Antibody Fv design against a cupin domain-containing protein

The starting design is an antibody Fv that sits against strands of a cupin domain-containing protein from Actinomycetota, using both its heavy chain (HC) and its light chain (LC). All structures and outcomes here are computed predictions, untested by experiment.

Target sequence: MKFEFVTGAPISEEQALREAAEMGLHAIAYDHQQTEDSEVHFHEFNVNIWLISGEAAFATPDGEIYEAKSGCRLSAPAGWLHQELISPTHRLVLGTNIPASEWTQPIDKTEPGMLRA

Starting design: VH: QVQLLESGGKLVKPGGSLRLSCAASGFTFSDYNMIWIRQAPGKGLEWISYIKNDGSVKIYADSLMGRFTISRDNAKNSLYLQMNSLRTEDTAVYYCARLKKVEPSEYTYINPIDHWGQGTLVTVSS VL: DIVMTQSPLSLPVTPGEPASISCRSSQSVKNKNGYNQLEWYLQKPGQSPQLLIYLASDRFSGVPDRFSGSGSGTDFTLKISRVEAEDAGVYYCMQGLFPRYTFGGGTKVEIK

Folding the sequences together gives this model.
Amino acid sequence: MKFEFVTGAPISEEQALREAAEMGLHAIAYDHQQTEDSEVHFHEFNVNIWLISGEAAFATPDGEIYEAKSGCRLSAPAGWLHQELISPTHRLVLGTNIPASEWTQPIDKTEPGMLRA
Amino acid sequence: QVQLLESGGKLVKPGGSLRLSCAASGFTFSDYNMIWIRQAPGKGLEWISYIKNDGSVKIYADSLMGRFTISRDNAKNSLYLQMNSLRTEDTAVYYCARLKKVEPSEYTYINPIDHWGQGTLVTVSS
Amino acid sequence: DIVMTQSPLSLPVTPGEPASISCRSSQSVKNKNGYNQLEWYLQKPGQSPQLLIYLASDRFSGVPDRFSGSGSGTDFTLKISRVEAEDAGVYYCMQGLFPRYTFGGGTKVEIK
Repeated sequence: MKFEFVTGAPISEEQALREAAEMGLHAIAYDHQQTEDSEVHFHEFNVNIWLISGEAAFATPDGEIYEAKSGCRLSAPAGWLHQELISPTHRLVLGTNIPASEWTQPIDKTEPGMLRA
Repeated sequence: QVQLLESGGKLVKPGGSLRLSCAASGFTFSDYNMIWIRQAPGKGLEWISYIKNDGSVKIYADSLMGRFTISRDNAKNSLYLQMNSLRTEDTAVYYCARLKKVEPSEYTYINPIDHWGQGTLVTVSS
Repeated sequence: DIVMTQSPLSLPVTPGEPASISCRSSQSVKNKNGYNQLEWYLQKPGQSPQLLIYLASDRFSGVPDRFSGSGSGTDFTLKISRVEAEDAGVYYCMQGLFPRYTFGGGTKVEIK
């Protein structure tokens, strides 16, 4: 799996959940607000994000910034370094290859040895 | 000796589709991020789409509303724009353009447009 | 989107005289490192645009030193110290904040 970021026409929550299911992902929809820029971190799982409404922004350590609006899709492999930037409340679908009940703490990982074997 | 040559512009009817191509030469195409820009007759410049060098990132102007798809084939040194559901307001000269690679420093998003193709005219009319 | 507003829309200039073009953005064009992501392009009659200035003030390779850019944040200026006939054309500012790019409406410089 590789990092991908694609903008597109607005997508409904129902369609995003259907796409996630067709990919075999564990998916949930929720509202999020990023009240400050996060630390640079990664996750132990593959991430797929459909932005349903509102706006969000992600940065990489090399300074690239991905501004997402309704219809944006982002996918990233486990270990992808990123930072969530300050954003207002937005609604998204999150799809992962590992169910949330199996995630280890901390969810936002900062040390390279924290990747699953 | 950097060259970008657009092709495929022609007269099409509203509701039609058209695929533009851009042939790149004189540089390592797979190292460069690319964009499409258009200019309606007698009007200014409008950025319409961006694609990262490896094709992993594709960004479109909001006004396109999913009607256009950018793609690249690095093995053929080619950039593409698929245009669907064409409207009269899509009439323009379409430019393929290359974003300059910035030398290593404390920043990474200084990507001016350092080369433009000659453009290809798309006319959408009954 | 960040709106870029240029003035004047048309600028007739006598050869040898200075010219000044203003560009204003609806919000700051500084990136996270504090650099102004503001560029100037010239489109000569019948030609594709060409890069003149990036980072608000840095001349691109081969651009004559009579072209200078200045400004910060939301207000920017392109100056031509002594206009030459070959400088005729339409000048565009552009904000280059990734991933969204927007151009100003253009300033047509005409040589009298």

Residues are numbered sequentially along each chain, without an antibody numbering scheme. Binder residues carry HC or LC, and all others belong to the target.

CDR-H2 lies along the target's N-terminal strand. HC S56 pairs backbone to backbone with F5, HC K58 does so with F5 and T7, and HC V57 rests against F3, F5 and Y66. Salt bridges join HC K52 to E64 and HC D62 to K69. LC K32 pairs with D37 and lies against I65 and L85, while CDR-L3 covers I65, Y66, E67 and K69. Each step mutates the parent, meaning the best design so far, and is compared with it.

Step 1 is HC S56D, and computed binding goes down sharply. The serine belongs to the backbone pairing with F5, and with aspartate the Fv cannot be placed reliably on the target. A charge may be unwelcome between nonpolar F3 and acidic E4, though there are no dependable new contacts to confirm this.

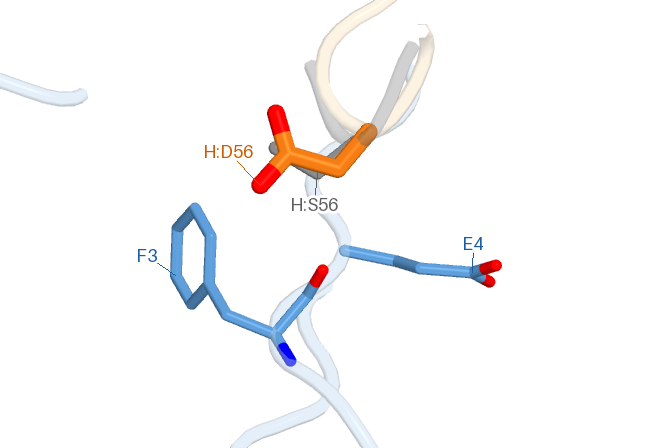
HC S56D near target F3 and E4, with the old side chain in gray, the new one in orange and target residues in blue. Throughout, dashed lines are the polar contacts of just the one model drawn; the discussion ignores those that don't recur across predictions.

Step 2, LC K32R/F98L/R100D, gives a better predicted binder and becomes the parent. In CDR-L1, the arginine still lies against I65 and L85, but forms its salt bridge with E67 instead of D37. In CDR-L3, LC L98 gives up the phenylalanine's contact with I65 and Y66 and only grazes E67. LC D100 has no lasting contact, but removes a positive charge that sat close to K69. HC S56 also gains contact with F3. The new salt bridge and the relief of repulsion are both plausible causes, and this step cannot separate them.

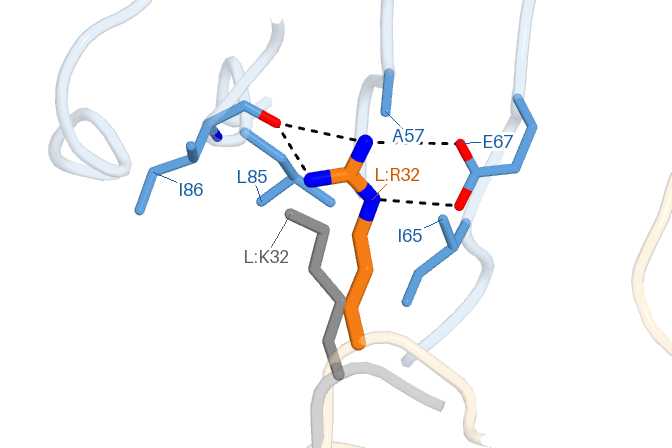
LC K32R with target A57, I65, E67, L85 and I86, the old binder overlaid on the new pose.

In step 3, LC R32T makes a much poorer predicted binder. Threonine holds none of the arginine's contacts with I65, L85 and E67, probably because it is too short. The loss spreads, as HC K52 and HC V57 let go of Y66 and LC P99 leaves E67.

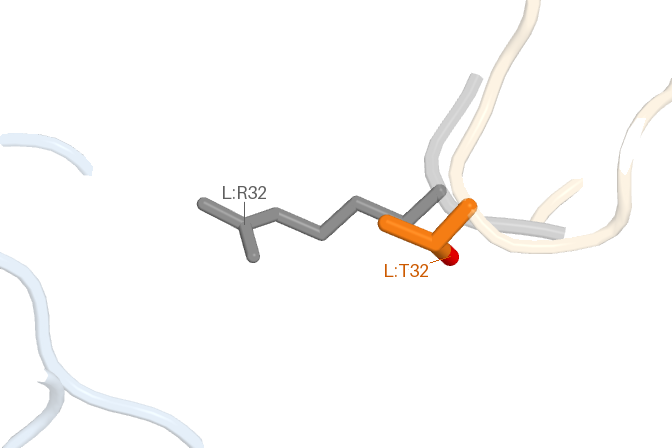
LC R32T, with the old binder overlaid on the new pose.

With HC V57E in step 4, computed binding drops steeply. The parent's valine sits against the rings of F5 and Y66, whereas the mutant has no trustworthy placement. The likely problem is the cost of burying a carboxylate against an aromatic patch.

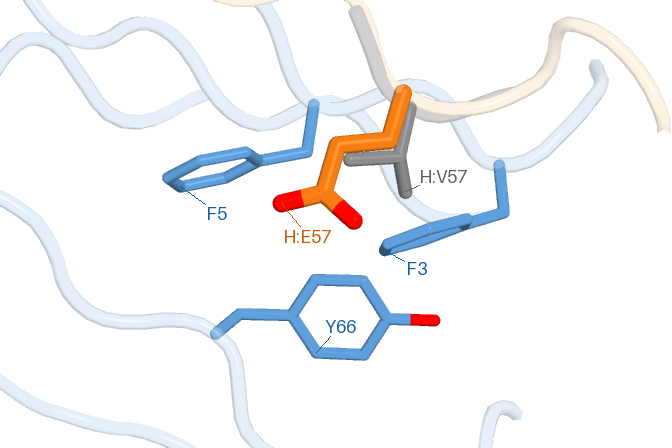
HC V57E beside target F3, F5 and Y66.

Step 5 makes HC K52Y, and computed binding goes down. This CDR-H2 lysine hydrogen-bonds to Y66 in the parent. Tyrosine instead leans on E64 and hydrogen-bonds to it, while LC P99 gains contact with K69. These gains apparently do not repay the loss of the Y66 bond and of a positive charge near the target's acidic D62 and E64.

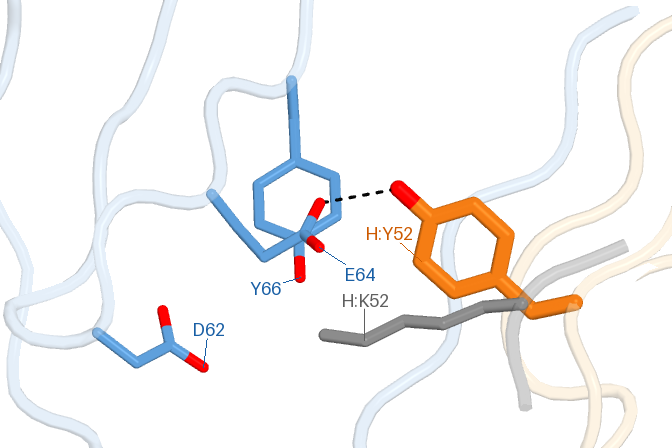
HC K52Y with target D62, E64 and Y66.

LC N33W, in step 6, is a poorer predicted binder. The asparagine has no stable contact with the target. Tryptophan reaches I65, but the neighboring LC R32 loses its own contact there, which suggests that the ring competes for a surface already in use.

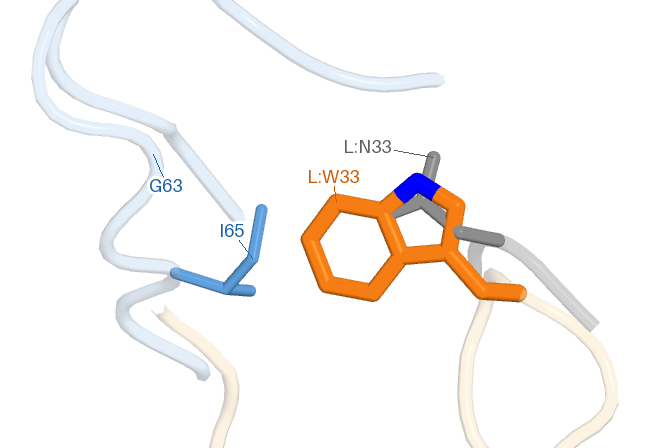
LC N33W near target G63 and I65.

Step 7 is LC R32M, which sends computed binding far down. Methionine preserves the nonpolar contact with I65 and L85 but cannot form the salt bridge to E67, and a new bridge from LC D100 to K69 does not rescue the design. This points to the arginine's charged tip as an important part of its contribution.

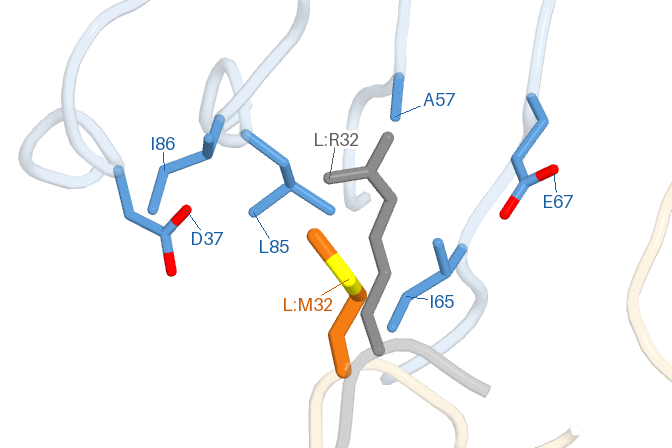
LC R32M among target D37, A57, I65, E67, L85 and I86.

Step 8 combines HC Y109F/LC P99S and leaves computed binding about level. In CDR-H3, the tyrosine only brushes G63, E64 and I65, while the phenylalanine settles against F5, Y66 and E67. LC S99 gives up the proline's contact with E67 and just reaches K69, and LC L98 moves onto E67. Gains and losses may cancel, and neither mutation is carried forward from this step.

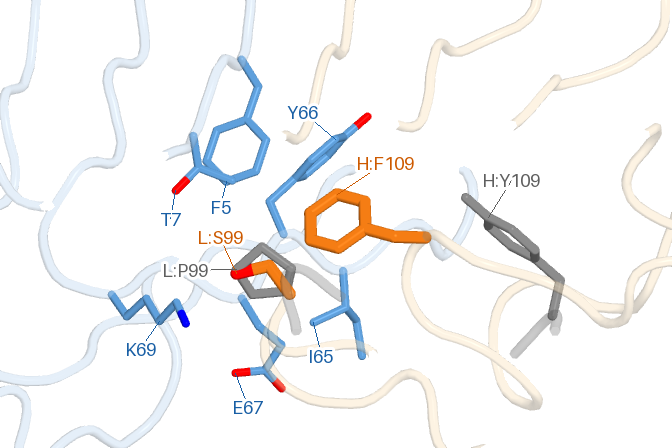
HC Y109F/LC P99S with target F5, T7, I65, Y66, E67 and K69, the old binder overlaid on the new pose.

In step 9, LC R32W yields a far poorer predicted binder. Tryptophan spreads over A57, I65, E67 and I86 and hydrogen-bonds to E67, but the salt bridge and the L85 contact are gone. As with methionine, nonpolar surface seems to be no substitute for a positive charge that reaches E67.

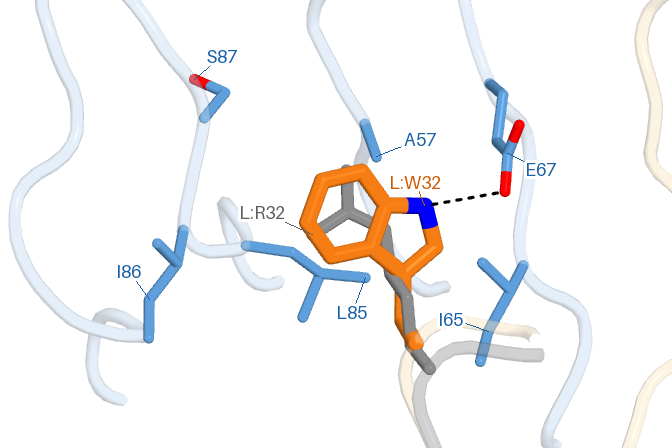
LC R32W among target A57, I65, E67, L85, I86 and S87.

Step 10 is HC P112I, and computed binding goes up, making this the parent. Neither proline nor isoleucine at this CDR-H3 position keeps in contact with the target, so contacts do not explain the gain. Removing proline's backbone constraint may let the loop sit differently.

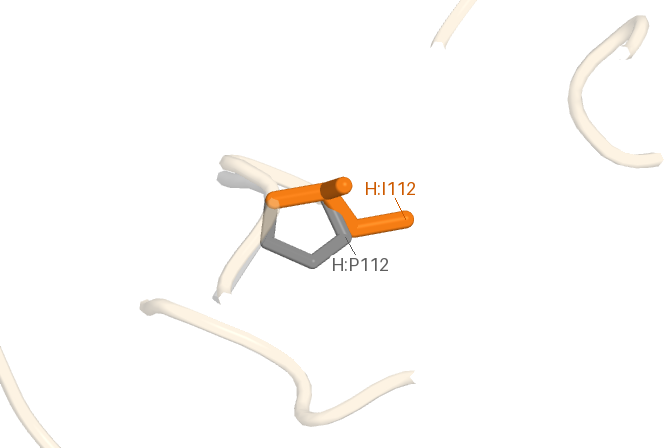
HC P112I in close-up.

Step 11 pairs HC Y109R/LC R32F, and the result is a poorer predicted binder. In the current parent, HC Y109 lies against G63 and E64 and hydrogen-bonds to E64. Arginine trades this for a bond to the backbone of target D62. LC F32 touches A57, I65 and L85, but lacks the parent's salt bridge to E67 and its hydrogen bond to the I86 backbone. Elsewhere, HC I59 gains Y66 and HC K52 loses E64. The drop fits the earlier replacements of LC R32, although either mutation could contribute.

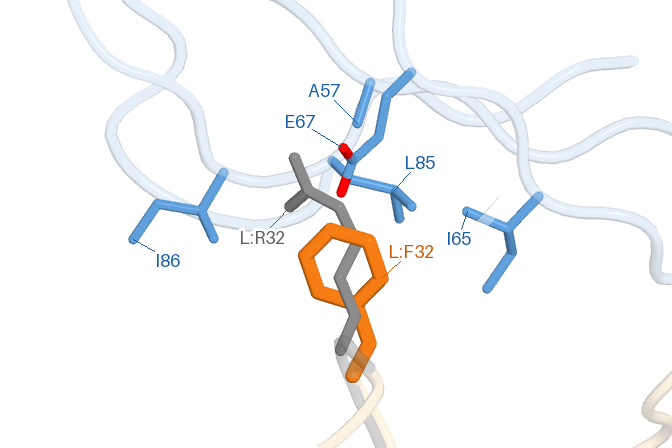
LC R32F with target A57, I65, E67, L85 and I86.

With HC E106Y/Y109F in step 12, computed binding rises, and both mutations join the parent. HC position 106 has no persistent target contact before or after. HC F109 stays on G63 but loses the tyrosine's contact and hydrogen bond with E64. HC K52 also comes off E64, while HC Y107 gains a hydrogen bond to the P61 backbone. CDR-H3 may sit better, or benefit from shedding a negative charge near an acidic surface, but neither mutation can be credited alone.

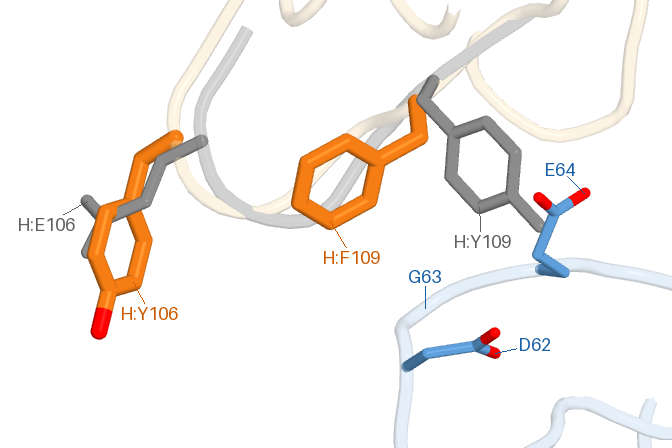
HC E106Y/Y109F near target D62, G63 and E64.

Step 13, HC S56W, takes computed binding down by a wide margin. The backbone bond to F5 survives, but the side chain leaves F3 for K2 and E4. Taken with the aspartate result, this suggests that the strand pairing works best with a small, uncharged residue here.

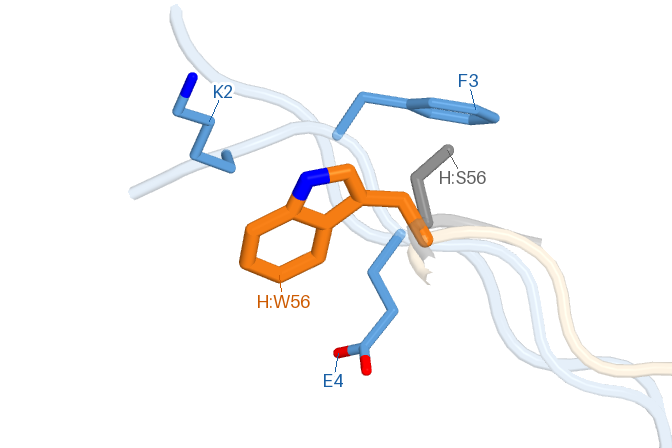
HC S56W beside target K2, F3 and E4.

Step 14 is HC Y50F/F109L, a poorer predicted binder. In CDR-H2, HC Y50 touches Y66 and hydrogen-bonds to it, and without the hydroxyl both interactions disappear. HC L109 still meets G63, but HC Y107 loses its bond to the P61 backbone. Either loss could account for the decline.

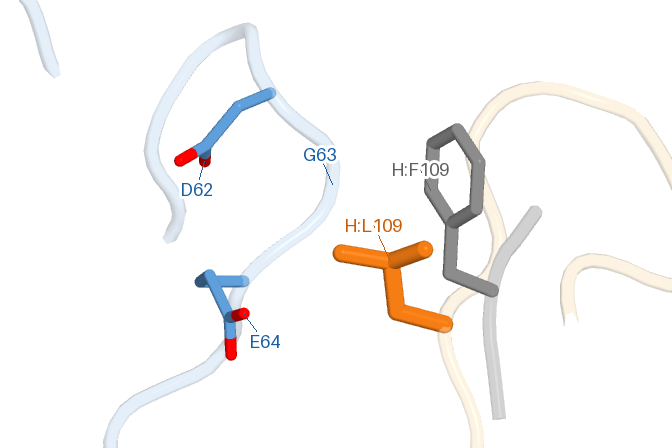
HC F109L near target D62, G63 and E64.

The best design is the one from step 12, a far better predicted binder than the start, with a confidently modelled interface. It carries HC E106Y/Y109F/P112I and LC K32R/F98L/R100D.

Final design: VH: QVQLLESGGKLVKPGGSLRLSCAASGFTFSDYNMIWIRQAPGKGLEWISYIKNDGSVKIYADSLMGRFTISRDNAKNSLYLQMNSLRTEDTAVYYCARLKKVEPSYYTFINIIDHWGQGTLVTVSS VL: DIVMTQSPLSLPVTPGEPASISCRSSQSVKNRNGYNQLEWYLQKPGQSPQLLIYLASDRFSGVPDRFSGSGSGTDFTLKISRVEAEDAGVYYCMQGLLPDYTFGGGTKVEIK

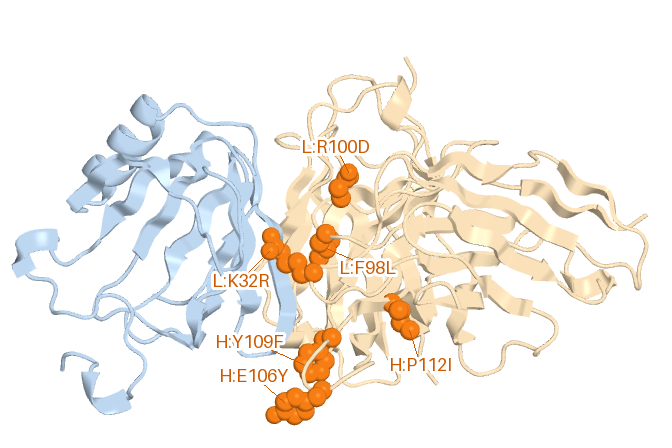
The final complex, with the target in pale blue, the binder in pale orange and side chains that differ from the start as orange spheres.

Against this target, the predictions favor a CDR-H2 that pairs its backbone with F5 and T7, with a small neutral residue at HC 56 and a nonpolar one at HC 57 facing F3, F5 and Y66. They favor tyrosine at HC 50 and lysine at HC 52, both hydrogen-bonding to Y66. At LC 32 they prefer arginine, which combines contact with L85, a salt bridge to E67 and a bond to the I86 backbone.

The target's acidic stretch from P61 to E64 is met largely by positive and polar side chains: HC K52 and HC K101 form salt bridges, and HC N33, HC Y107 and HC N111 add hydrogen bonds, while HC F109 rests on G63. Isoleucine is preferred to proline at HC 112 despite making no stable contact. The predictions argue against acidic residues at HC 56 or HC 57, bulky rings at HC 56 or LC 33, and giving up the positive charge at HC 52 or LC 32 for more nonpolar contact.